The target is a DUF2336 domain-containing protein from Alphaproteobacteria.

Target sequence: MPRSEILARYRRLRQISKEQHEAVLDIIAQDVLLDWARRLDMTEGKAVVLESDNELTLPEDLAIYLPRLGRSHPLDRYAQVARFALGSDEAIVLAAMRRARFSLWRIERRHPTTGLILRDLLRDEETWLVDEAMEKNAPPGMEMAARLLQPASFAMTARIIVPILPDLMTLPELMAEVFTRAPALRRLQGDVLAGDPRFAIGIYRAAVAAGAMDRVRFKRK

Starting minibinder: MSDEKRLFVTFEDVRRLRKAAKVLSDKEVEELFYEIYGSQKDKKVQKALLNRILAQKNGEPPII

Computed backbone of the complex, before any changes:
């Protein structure tokens, strides 16, 4: 498949993903979002305190994706009202969101045609990622925490990337901080560790404390 | 010191801005944004958040 066809497919799926994430976010109650921001130490009273514009996406990601005991999952509620046609791109993206995988990733190399080959550091598997900005700007060896969707033969990011940058906090320092705050995680590994809700929460809390989200920017042009 | 880098927001106001961005021009979104946040001290985070809202409005990918 030529690069232009891959990118056209990616751009369509990315646009649908953005629309669906916004729609899901709209059905999540404000107090639920505030509770997640509080879990990340991002609140004063009823306000969220931002030191970087990108930090807001962290409590939003948790609200969309993590289960809450005794509550219906927002992706399930959204699926019930959206009623996308079977085989549509919208149905494909929603299904990919419901199977999304959080992990730690390292950029191994460029893909021969388009995008990047990432290594899932917890599952020790390679994944083909298509992401135009990351392909342009992120070097091999860069590490990150991210939630990935697999809507096609390629993956794409769900909403945000948490960069793991040695001048702020190395990957071992990040993991030590996560395990200090949640010692039970030390007994977990692989898929079980990656899927534990405390893991993403710990990663995001550490990212906020270290100011990591200031390193992810949008250009206006 | 990070006190100059603290912007206080609510999820209600952010959702209001994101919905407005779907129907308003970039200039109209900017005007609404500063009606809500312009009295706060941190102008750097204000500008960064506005730029993020406008980039998302226009479908632009993030930069790392």

Every structure and every effect on binding described here comes from computation, not experiment.

The first design makes two replacements in the binder, Val9→Asn + Gln56→Phe. Val9, on the binder's strand, pairs backbones with target Val48 and rests against Val48 and Leu50, while Gln56, in the third helix, grazes target Phe218. The variant shows greatly reduced predicted binding, and no reliable bound structure emerges. Polar asparagine may suit the greasy strand contact poorly, but either replacement could be responsible.

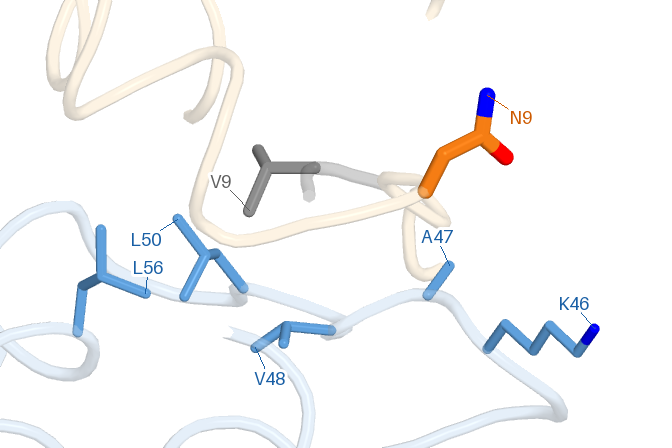
Val9→Asn overlaid on the parent's pose, with the old side chain gray, the new one orange, and target residues including Val48 and Leu50 blue. Each close-up shows one of several predicted models, with close polar atoms joined by dashes; the text goes by what most predictions agree on, which may be fewer bonds.

Phe11→Ala removes a ring in the first helix that nestles among target Leu33, Leu34, Ala37, Val48, Leu56, Pro59 and Glu60. This variant is predicted to bind far worse and cannot be placed on the target with confidence. A methyl group probably leaves the largely hydrophobic pocket unfilled.

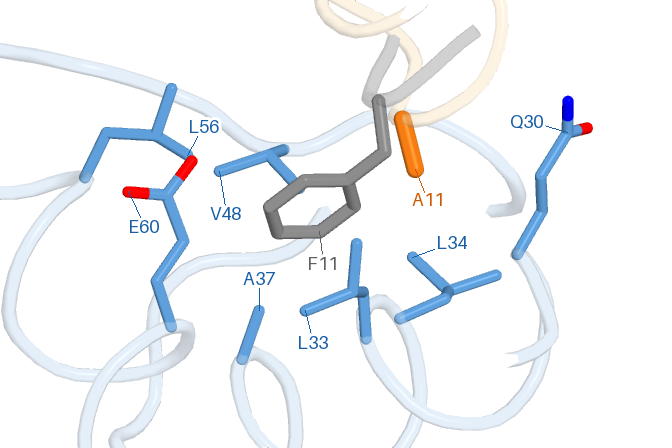
Phe11→Ala among target Leu33, Leu34, Val48 and Leu56.

Leu7→Val alters a strand residue whose backbone hydrogen-bonds to that of target Leu50. Placed in the parent sequence, still the starting one, it shifts predicted binding unfavorably. The backbone bond survives, but binder Val9, Arg15 and Glu30 lose contacts, so the shorter, beta-branched side chain may change how the binder sits.

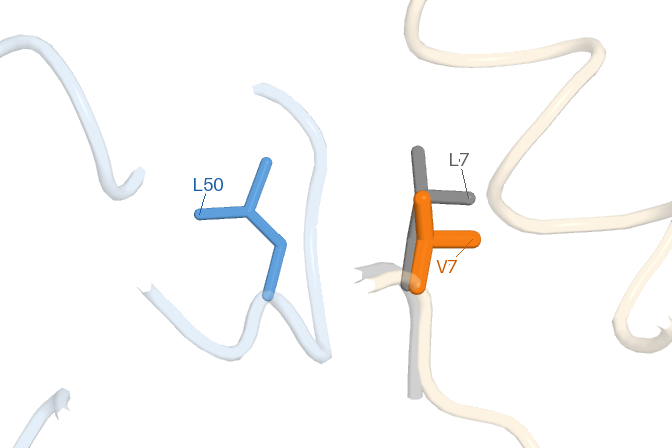
Leu7→Val beside target Leu50.

Leu7→Tyr + Pro61→Ala changes the same strand position and a proline in the binder's tail that lies against target Ala133. The modelled binding is looser than the parent's. Tyr7 keeps the backbone bond and adds packing against target Leu50, while Ala61 only skims the target. Salt bridges to target Glu44 and Arg220 disappear, perhaps outweighing the added packing.

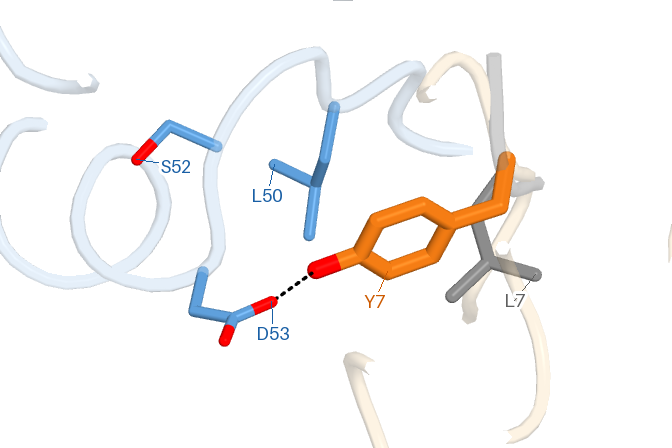
Leu7→Tyr near target Leu50, Ser52 and Asp53.

Arg52→His replaces a third-helix arginine that touches target Asp53 and Phe218 and lies near target Arg159. With this replacement, the predicted interface becomes stronger, and the design becomes the parent sequence. His52 keeps both packing partners and hydrogen-bonds to Asp53. Being mostly neutral, it probably also eases repulsion from Arg159.

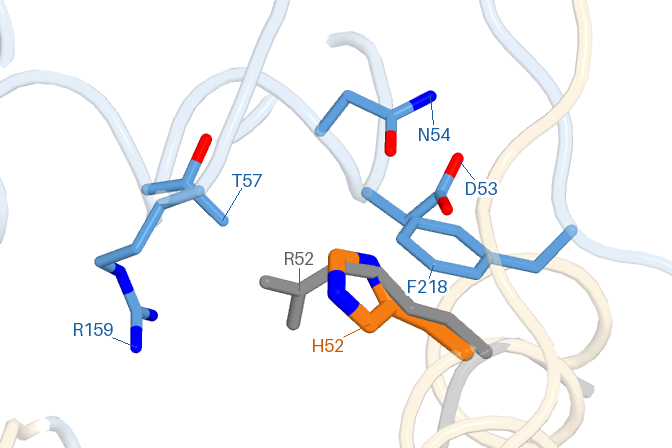
Arg52→His with target Asp53, Arg159 and Phe218.

Next comes Arg18→Lys + Ala55→Ile. Arg18, in the first helix, forms a salt bridge with target Glu60, and Ala55, in the third, meets target Phe218. The variant shows sharply reduced computed binding. Lys18 keeps the bridge and Ile55 additionally reaches target Arg220, but binder Arg15 lets go of target Asp26. Either lysine's shorter reach or isoleucine's bulk might displace the helices.

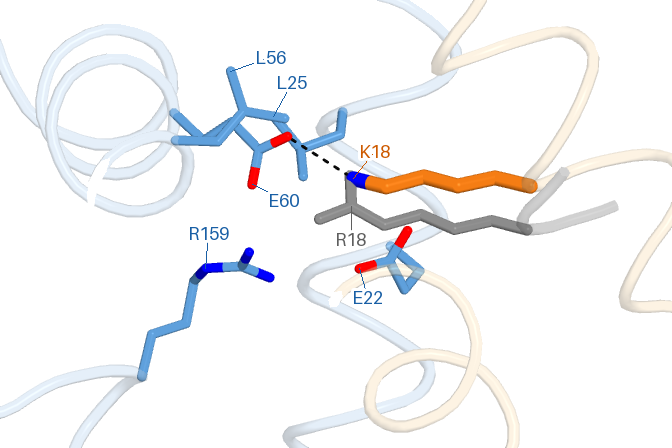
Arg18→Lys near target Glu22, Glu60 and Arg159.

Pro62→Phe swaps out a tail proline resting on target Val216 and Phe218. The variant is expected to bind worse. Phe62 spreads over target Ala133, Arg217, Phe218 and Lys219 and bonds to the Arg217 backbone, but binder Ile63 loses its own bond there. The tail seems to slip into a less favorable register.

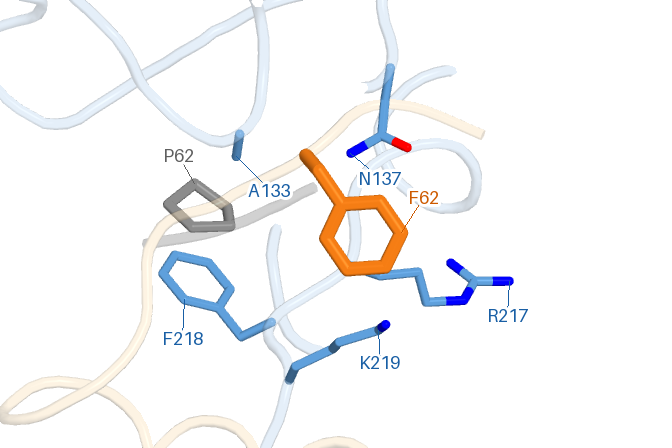
Pro62→Phe, with the parent overlaid on the new pose, near target Ala133, Arg217 and Phe218.

Gln56→Trp + Pro61→Trp introduces two large rings. In the parent, the Gln56 backbone hydrogen-bonds to target Lys18, and Pro61 brushes target Arg14, Ala133 and Phe218. The pair leaves predicted binding about where it was and is not kept. Trp56 trades the bond for packing against target Lys18 and Glu22, while Trp61 makes only glancing contact. Neither ring appears to find a pocket.

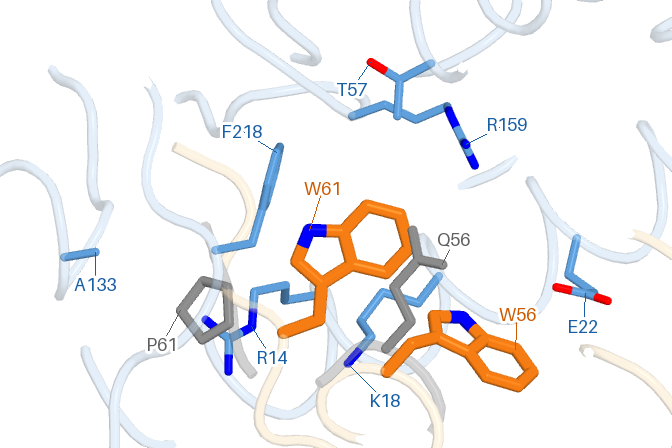
Gln56→Trp + Pro61→Trp near target Arg14, Lys18, Glu22 and Phe218.

Leu49→Asn makes a third-helix residue polar where it leans on target Leu50 and Asp53. The modelled binding is much looser than the parent's. Asn49 touches target Ser52 and bonds to the Asp53 backbone, but both it and binder Val45 lose target Leu50. The hydrogen bond apparently cannot repay the lost hydrophobic contact.

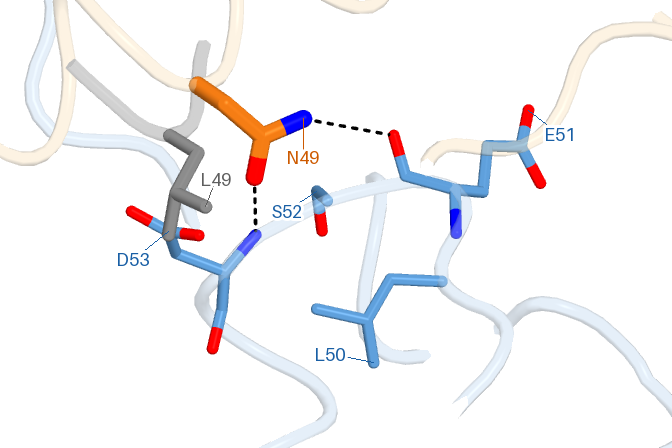
Leu49→Asn beside target Leu50, Ser52 and Asp53.

Asp26→Glu lengthens an acid in the binder's second helix that just reaches target Arg220. The predicted interface becomes neither stronger nor weaker, so the parent sequence stays. Glu26 does form a salt bridge with Arg220, but such pairs often gain little when they compete with water.

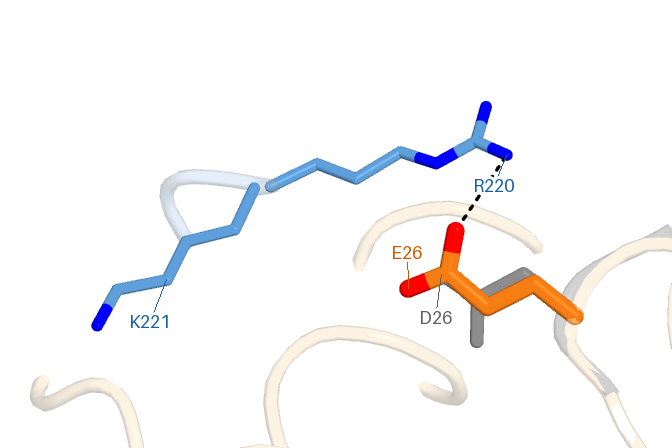
Asp26→Glu near target Arg220 and Lys221.

Pro61→Asp puts a charge at the tail position lying loosely by target Arg14, Ala133 and Phe218. The variant shows improved predicted binding, and Asp61 joins His52 in the parent sequence. The aspartate forms salt bridges with target Arg14 and Lys18, and binder Ile64 gains contact with target Ala138. Matching this positive patch is the likely benefit.

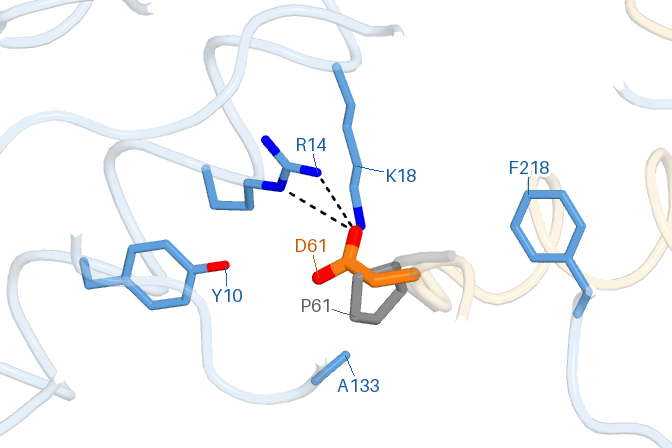
Pro61→Asp with target Tyr10, Arg14 and Lys18.

Leu54→Asp adds an acid to the third helix, where leucine lightly contacts target Arg220. This variant is predicted to bind far worse. Asp54 makes a salt bridge with Arg220, yet binder Arg15 loses its bonds to target Asp26, and binder Phe11 loses contact with target Glu60. Aspartate is a poor helix former and may unsettle the binder's fold.

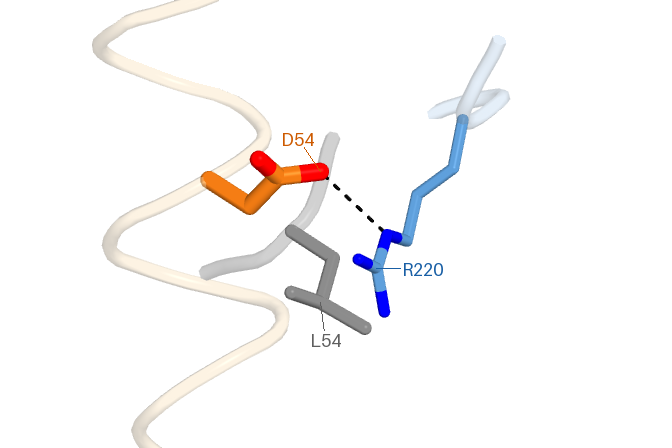
Leu54→Asp beside target Arg220.

Leu7→Val returns, now alongside His52 and Asp61, at the position paired with target Leu50. In this parent sequence, it shifts computed binding very unfavorably. The strand bond again holds, but binder Arg15 loses a hydrogen bond to target Asp26, as does His52 to target Asp53. The local contacts do not explain so large a drop.

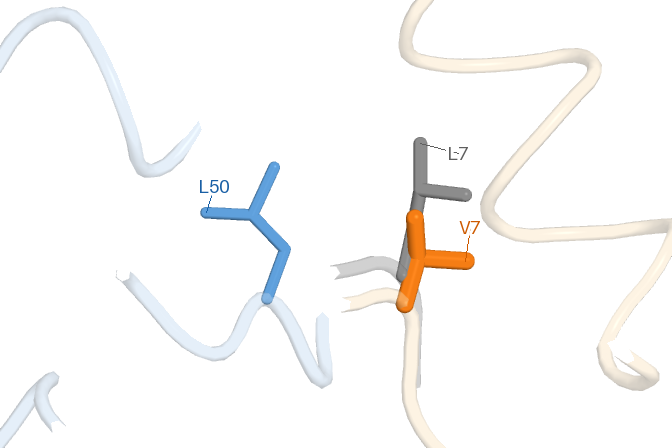
Leu7→Val next to target Leu50.

Phe11→Tyr adds a hydroxyl to the ring in the pocket around target Leu33, Val48 and Leu56. Predicted binding is on par with the parent's, and phenylalanine stays. Tyr11 hydrogen-bonds to the target's Leu56 backbone but gives up Leu34 and Ala37, plausibly an even trade.

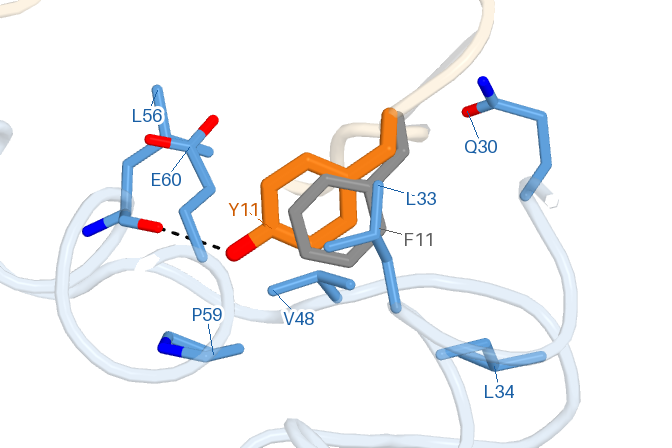
Phe11→Tyr among target Leu33, Leu34, Val48 and Leu56.

Asp42→Ser + Gln56→Glu changes a binder loop residue with no lasting target contact and a glutamine that now grazes target Arg159. Under this pair, the predicted interface becomes stronger, and both are carried forward. Ser42 still has no steady partner and Glu56 only skirts Arg159, so direct contacts do not explain the gain. Longer-range charge attraction may help, but neither replacement is tested alone.

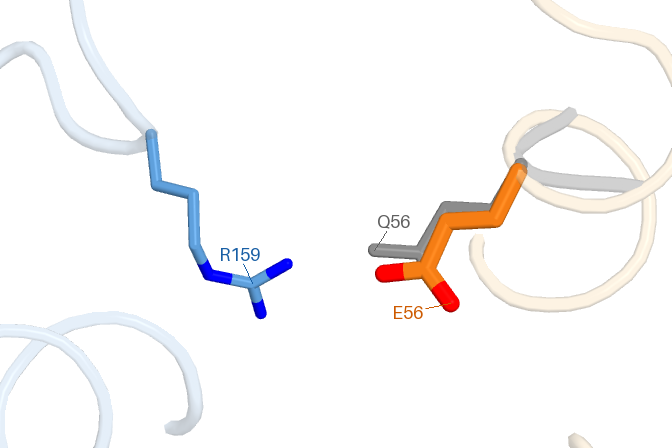
Gln56→Glu near target Arg159.

Glu60→Leu removes a charge from the binder's tail, at the fringe of target Lys18, Phe218 and Lys219. The variant shows essentially unchanged predicted binding and is set aside. Leu60 settles against target Lys221 while binder Ile64 loses target Ala138, changes that may cancel.

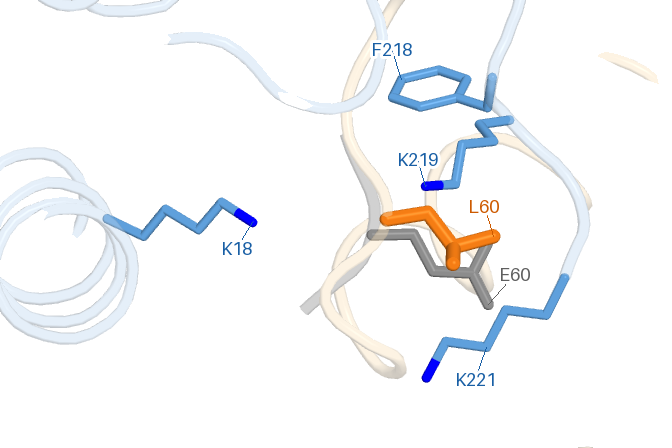
Glu60→Leu near target Lys18, Phe218, Lys219 and Lys221.

The best design overall carries Asp42→Ser + Arg52→His + Gln56→Glu + Pro61→Asp. Its interface is confidently modelled, and it is predicted to bind far better than the starting minibinder.

Final sequence: MSDEKRLFVTFEDVRRLRKAAKVLSDKEVEELFYEIYGSQKSKKVQKALLNHILAEKNGEDPII

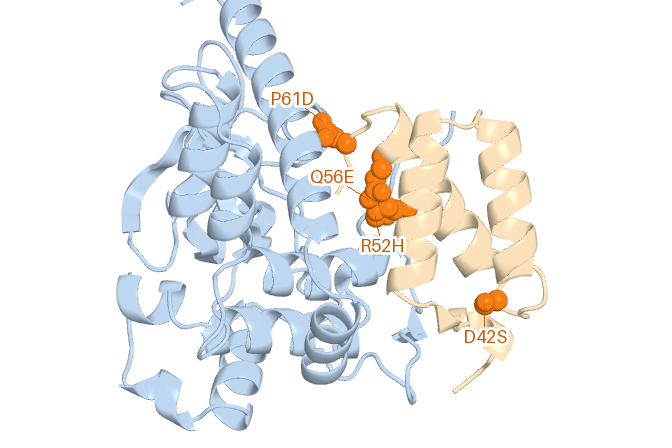
The whole final complex, with the target pale blue, the binder pale orange, and side chains that differ from the start as orange spheres.

For this target, the predictions favor a binder whose strand pairs with target Val48 and Leu50 through Val9 and Leu7, next to an aromatic ring at position 11, either phenylalanine or tyrosine, that fills the hydrophobic pocket. In the best model, binder Arg15 and Arg18 meet target Asp26 and Glu60, Ile63 pairs with the backbone of target Arg217, and Ile64 covers a greasy patch around target Met142 and Ile161.

The predictions also reward attention to the target's charges: histidine at binder position 52, near target Asp53 and Arg159, and aspartate at 61, facing target Arg14 and Lys18. Binder Ser42 and Glu56 are favored as a pair. The binder replacements to avoid are alanine at 11, valine at 7, asparagine at 49, aspartate at 54 and phenylalanine at 62. Several of these add a hydrogen bond or salt bridge and still weaken predicted binding, so each new contact should be weighed against what the rest of the interface loses.